Residue replacements in a minibinder for a DUF1330 domain-containing protein

Our target is a bacterial DUF1330 domain-containing protein, and this is its sequence: MTAYISITREKTRDPELFEEYKSKVRSTLAAYGAVILANQGRHDVLEGAPTEGVVLLKFSTYDDALAWYHSEAYQSVSVPRLQGSDHRYVIFDGMDGS
The binder is an 80-residue minibinder, and the working design begins as: SPPPSPPEAEALRVIAFLRRQLRAARRQLAAVRRARAQGEIGGEEGEEAEREARRDVRVYRQRLRRQYRYYYEMFRAQQQ
Every structure and every outcome I describe is computed, not measured, so when I speak of an effect on binding, I mean a prediction.

The first trial makes one replacement, F17A, in the binder's helix 1. As modelled, F17A appears to compromise binding, and by a large margin, so the working design stays as it is. Before the change, F17 packs against S76 and V79 of the target. With A17, the model finds no dependable placement at the interface. Alanine is much smaller than phenylalanine, and the likely reason for the loss is that it cannot fill the same space.

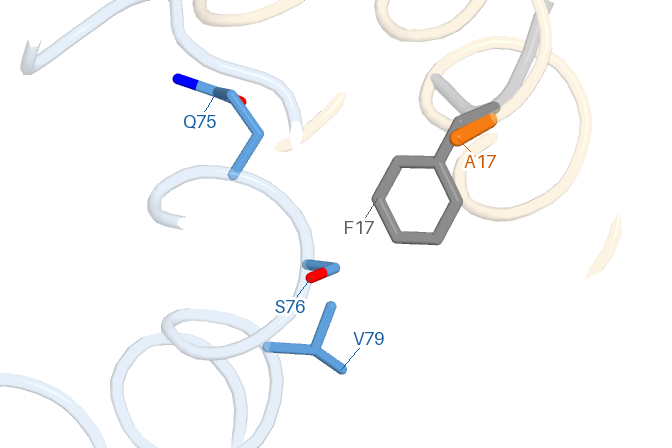
Close-up of F17A, the variant laid onto the earlier design's pose, with the old side chain in gray, the new one in orange and target residues Q75, S76 and V79 in blue. Throughout, dashed lines are the polar contacts of just the one model drawn; the text counts only contacts that most of the models share.

Next is Q67T, in the binder's helix 2. The predicted outcome of Q67T is that it stabilizes the complex with the target, a plain gain, and it joins the working design. This is a curious one. Q67 hydrogen-bonds to H70 of the target, side chain and backbone both, while T67 only grazes that residue. Elsewhere, binder Y60 picks up V79 and a hydrogen bond to Q83, and binder R66 now packs on H70. Binder R55 loses its salt bridge with D86. The contacts move both ways and don't settle why the prediction improves.

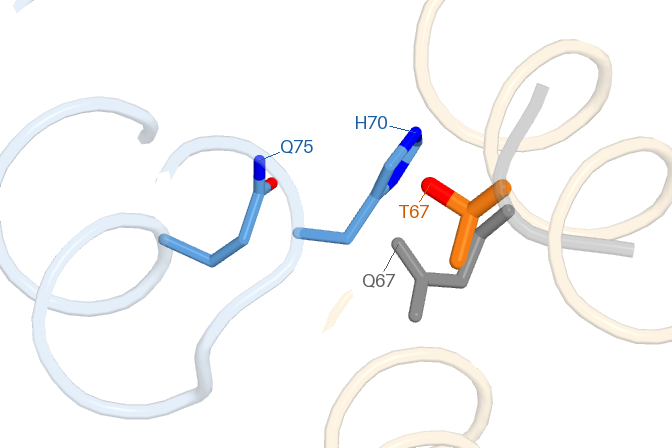
Close-up of Q67T, with target residues H70 and Q75.

Now three replacements together: F17H in helix 1, with R55K and R66A in helix 2. This variant is predicted to bind far more weakly than the working design, and it is dropped. H17 keeps only marginal contact with Q75 and V79. K55 does well on paper, with a salt bridge to target D86 and a hydrogen bond to the backbone of L82. A66 gives up most of what R66 has on Y69 and H70. A plausible reading is that histidine, being smaller and more polar than phenylalanine, suits the spot by V79 poorly, but the trial can't separate the three.

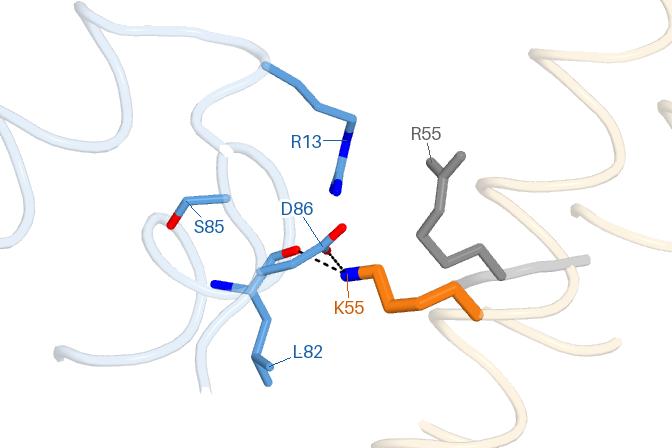
Close-up of R55K, with target residues R13, L82, S85 and D86.

The next trial is R55H alone, in helix 2. Model output for R55H: impaired binding to the target, by a plain margin, so R55 stays. R55 sits against the target's own R13, like charge beside like charge. H55 moves away from that and hydrogen-bonds to D86 instead. Meanwhile, binder Q21 loses V79, Y60 loses its hydrogen bond to Q83, and R63 loses one to Y69. Those losses around it may outweigh the local gain.

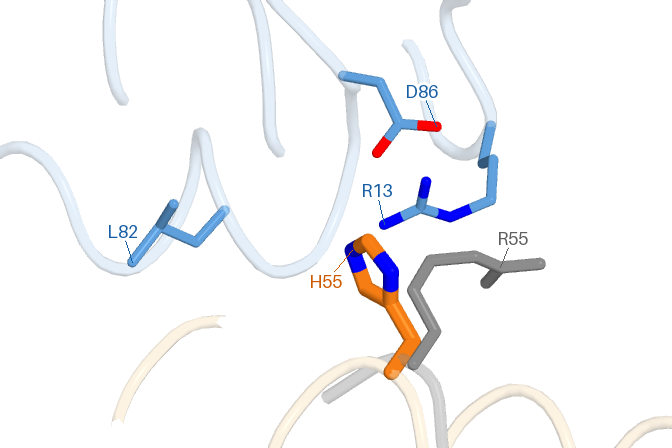
Close-up of R55H, with target residues R13, L82 and D86.

R55H returns in the next trial, this time with L18W in helix 1 and D56N beside it in helix 2. For this trio, the predicted target affinity versus the working design is higher, plainly so, and all three are carried forward. L18 packs only on V79. W18 packs on V79 and L82 and hydrogen-bonds to Q75. H55 now reaches target R13, Q83 and the backbone of L82, while residue 56 touches Q83 only lightly before and after. Since R55H alone is predicted to hurt, the gain needs at least one of its partners. The larger aromatic surface of W18 is a reasonable candidate, though no trial isolates it.

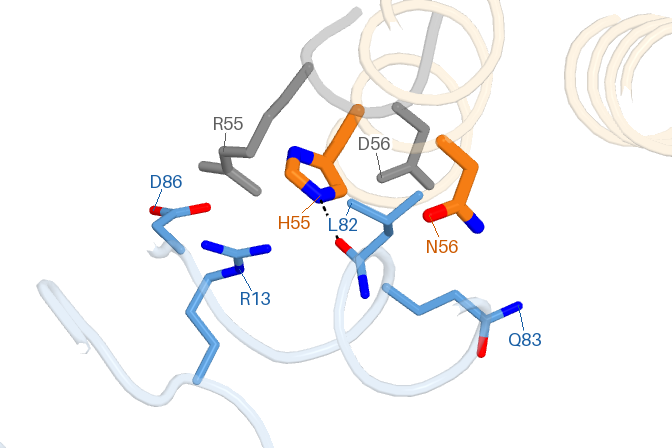
Close-up of R55H and D56N, with target residues R13, L82, Q83 and D86.

Next comes A31R, further along helix 1. By the model's account, A31R appears to be neutral, and it is not kept. Neither A31 nor R31 has a steady contact with the target. The one change is that binder E10 now also packs on S71. The simplest inference is that this position lies outside the working interface, so even a large charged side chain changes little.

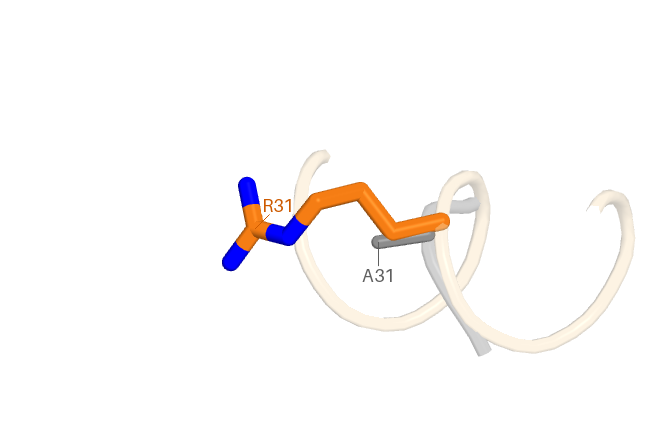
Close-up of A31R, where no target residue is close enough to be drawn.

The following trial combines E10S and F17Y in helix 1 with Y60E in helix 2. The predicted outcome of the three is that they strongly destabilize the complex with the target, and the working design stands. E10 starts out packed on E72 and bonded to its backbone, F17 rests on S76 and V79, and Y60 packs on L82 and bonds to Q83. None of the three new side chains gets a trustworthy placement. Putting a charged glutamate where tyrosine packs on a leucine is an unpromising exchange, but the blame can't be divided.

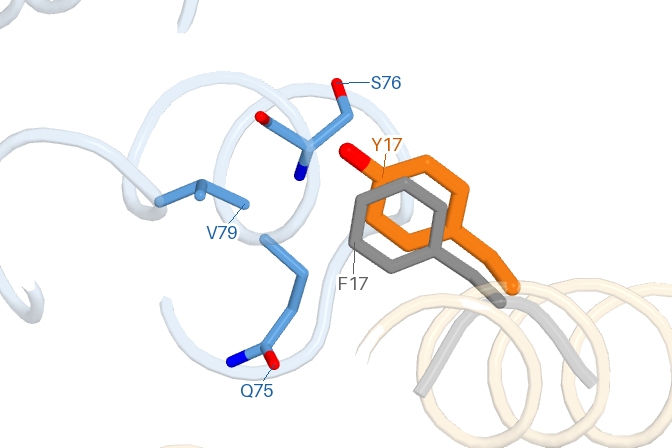
Close-up of F17Y, the variant laid onto the earlier design's pose, with target residues Q75, S76 and V79.

Another trio follows: W18Q in helix 1, with V59L and R63Q in helix 2. The variant's predicted binding is far weaker than that of the working design, so none of it is retained. Q18 keeps the hydrogen bond to Q75 but loses the packing on V79 and L82. L59 actually packs better on L82 than V59 does. Q63 holds on to Q75 alone, and H55 loses its contacts with R13, Q83 and the backbone of L82. It may be that the hydrogen bond at position 18 is no substitute for broad apolar contact.

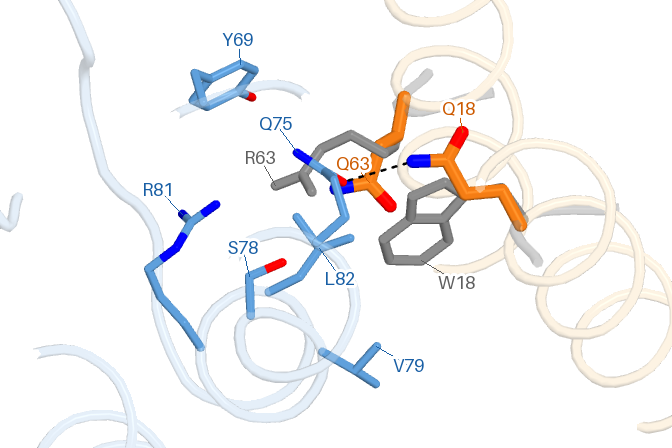
Close-up of R63Q and W18Q, with target residues Y69, Q75, S78, V79, R81 and L82.

Position 18 changes again with A16V and W18L in helix 1 and R63K in helix 2. Model output for this set: badly impaired binding to the target, and it is set aside. Residue 16 has no steady target contact either way. L18 merely brushes Q75, where W18 had V79 and L82 as well. K63 keeps much of R63's network, near Y69, Q75 and L82. H55 swaps its earlier partners for D86. The smaller leucine covering less of the target is one possible cause.

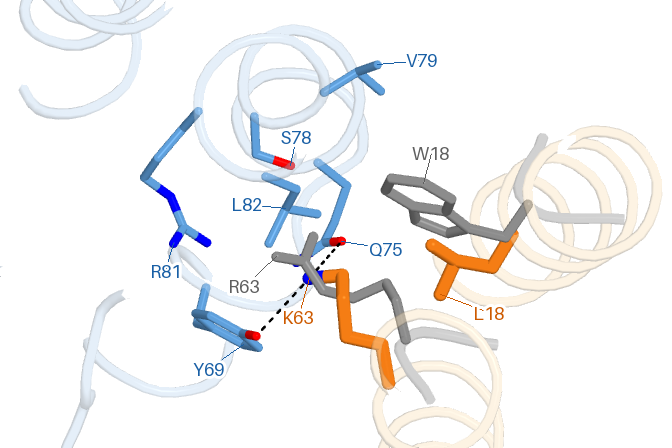
Close-up of R63K and W18L, with target residues Y69, Q75, S78, V79, R81 and L82.

Now three replacements, all in helix 2: Y60N, R63Q and R66S. Predicted target affinity versus the working design: similar, so the trio is not adopted. N60 has no steady contact, whereas Y60 packs on L82 and bonds to Q83. Q63 keeps Y69, Q75 and L82. S66 nearly lets go of H70. In exchange, W18 packs on Q75, Q21 on V79 and N56 on Q83. Perhaps these new contacts offset the lost ones.

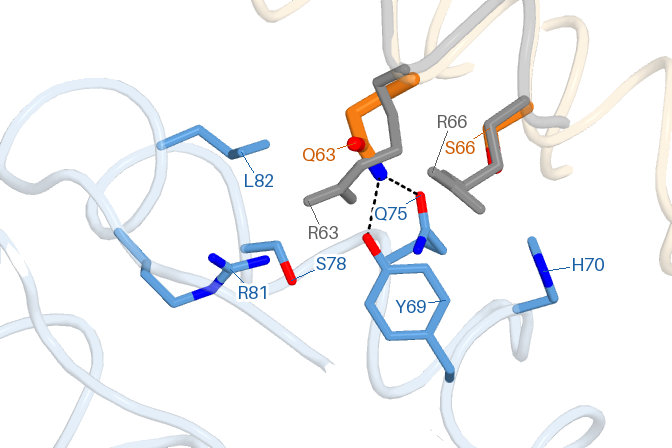
Close-up of R63Q and R66S, with target residues Y69, H70, Q75, S78, R81 and L82.

Next, F17M in helix 1 joins R63Y and R66H in helix 2. Taken together, they appear to compromise binding in the model, plainly though not drastically, and they are not kept. M17 still packs, now on Q75 and S76, but no longer on V79. Y63 keeps Y69 and L82 but loses Q75 and S78. H66 barely reaches H70. The lost polar contacts at Q75 and S78 may contribute, alongside the changes at 17 and 66.

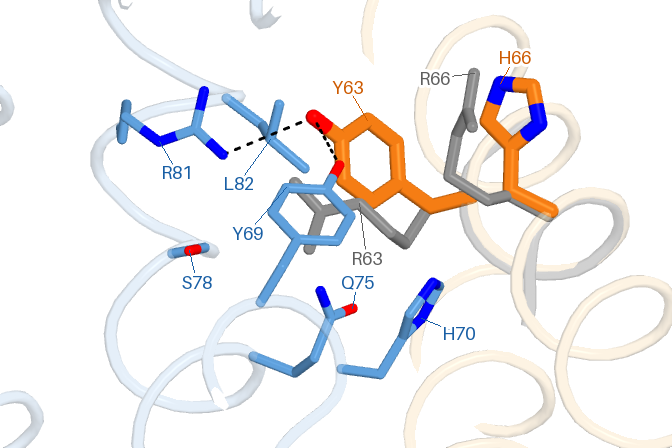
Close-up of R63Y and R66H, with target residues Y69, H70, Q75, S78, R81 and L82.

The next trial pairs Q21N in helix 1 with Y60F and R63Q in helix 2. The predicted outcome is that this trio stabilizes the complex with the target, a plain gain, and all three enter the working design. N21 only skims V79. F60 packs on V79 and Q83, giving up the tyrosine's hydrogen bond. Q63 keeps Y69, Q75 and L82, and it no longer brings a positive charge close to the target's R81. Relief of that repulsion may help, but the three replacements share the credit.

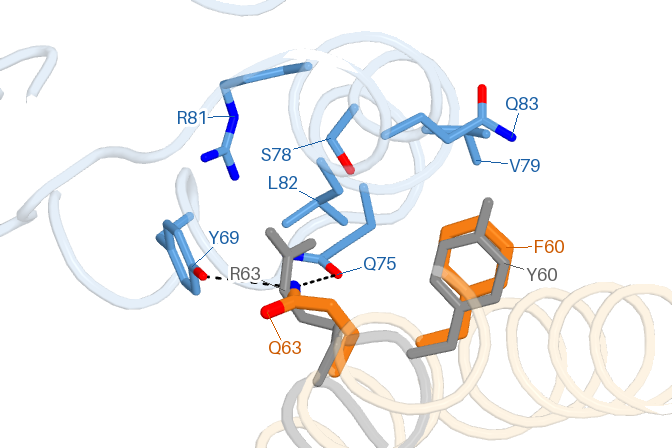
Close-up of R63Q and Y60F, with target residues Y69, Q75, S78, V79, R81, L82 and Q83.

Now a single replacement, E10A, near the start of helix 1. The E10A variant is predicted to bind on par with the working design, which keeps E10. E10 packs on S71 and E72 and hydrogen-bonds to the backbone of E72. A10 has no steady contact at all. One inference is that E10's contacts are worth little overall, perhaps because a negative side chain gains little beside the negative E72.

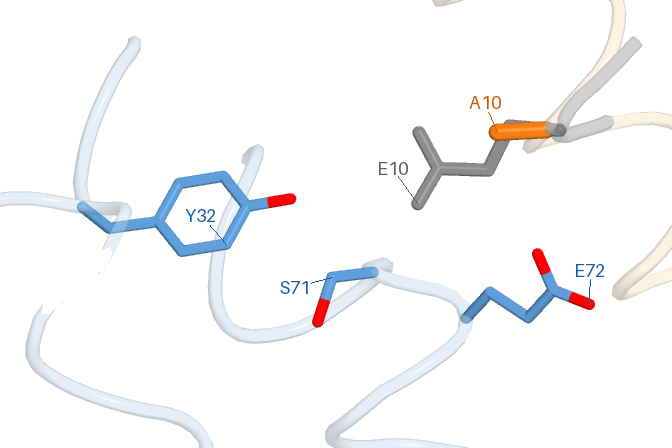
Close-up of E10A, with target residues Y32, S71 and E72.

Three lysines come next: R13K in helix 1, and N56K and R66K in helix 2. Model output for the three: impaired binding to the target, a plain loss, and they are turned down. The binder's R13 packs on E72 and forms a salt bridge with it; K13 keeps the packing but not the salt bridge. K56 packs on Q83, and K66 touches Y69 and H70 as lightly as R66 does. The missing salt bridge is a fair suspect, no more than that.

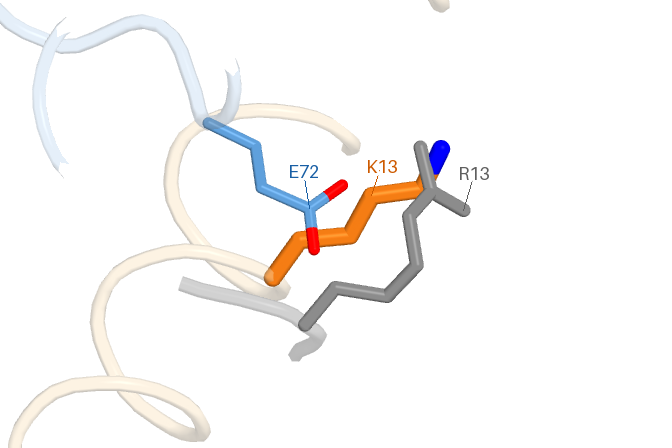
Close-up of R13K, with target residue E72.

Then F17L and W18L, neighbors in helix 1, with Q38S farther along. The predicted target affinity versus the working design is similar, and the design is left alone. L17 packs on Q75 and S76 but misses V79. L18 just grazes Q75. Position 38 has no steady contact in either form. N21 gains V79, N56 gains Q83, and H55 bonds to the backbone of Q83. Leucine is still apolar, which may be why the exchange is tolerated here.

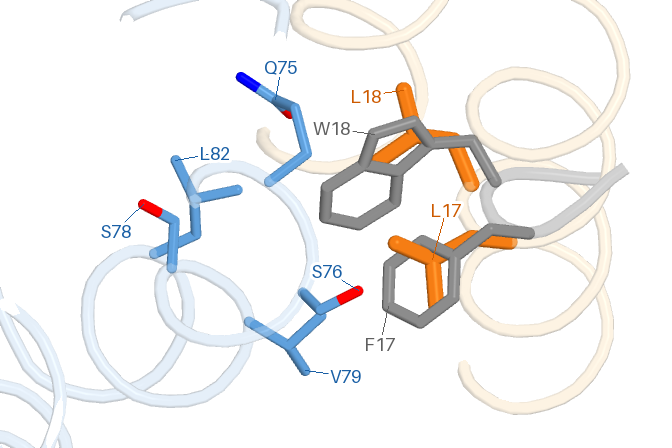
Close-up of F17L and W18L, with target residues Q75, S76, S78, V79 and L82.

The next set is V14I in helix 1, with V59E and Y70M in helix 2. Together they appear to compromise binding severely in the model, and they are rejected. I14 keeps E72 and Q75 and adds S71. M70 keeps H70 but loses L66. E59 gives up V59's packing on L82 and sits near D86, negative beside negative. That repulsion is the likeliest single problem, though the trial doesn't isolate it.

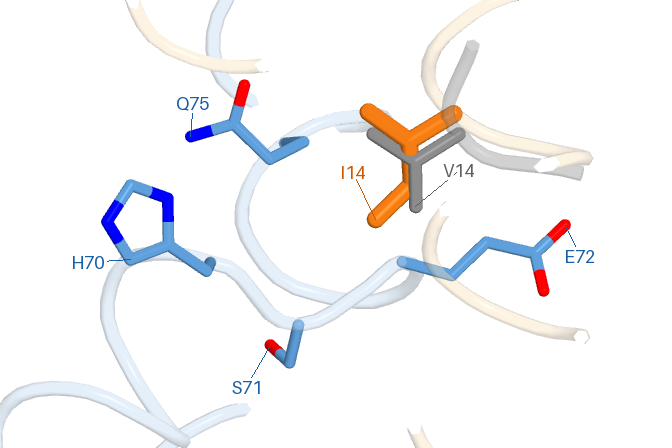
Close-up of V14I, with target residues H70, S71, E72 and Q75.

That leaves the design from the Q21N, Y60F and R63Q trial as the best overall, predicted to bind far better than the starting one. It also carries Q67T, L18W, R55H and D56N, and its sequence is: SPPPSPPEAEALRVIAFWRRNLRAARRQLAAVRRARAQGEIGGEEGEEAEREARHNVRVFRQQLRRTYRYYYEMFRAQQQ

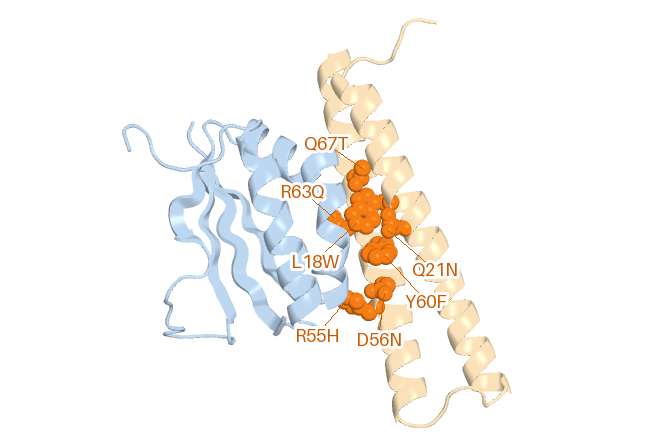
The whole final complex, with the target in pale blue, the binder in pale orange and the side chains that differ from the start as orange spheres.

So what does this target want from a binder? The predictions favor an apolar strip facing S76, V79 and L82. Position 17 wants a sizeable apolar side chain: alanine alone is costly, histidine and tyrosine fail in company, and leucine passes in one combination. Tryptophan serves well at 18, with leucine giving mixed results. Valine at 59 and phenylalanine at 60 fit the strip, and a charge at either is best avoided, although asparagine at 60 is tolerated in one set.

Around that strip, polar partners matter. Glutamine at 63 suits Y69 and Q75 without adding charge near R81. Arginine at 13 pairs with E72. Histidine at 55 looks useful only alongside the right neighbors. V14 and Y70 make steady contacts, but their own worth is untested. E10 appears dispensable, and threonine at 67 is favored for reasons the contacts don't show. Above all, the predictions advise against shrinking position 17 to alanine and, with less certainty, against setting negative charge beside D86.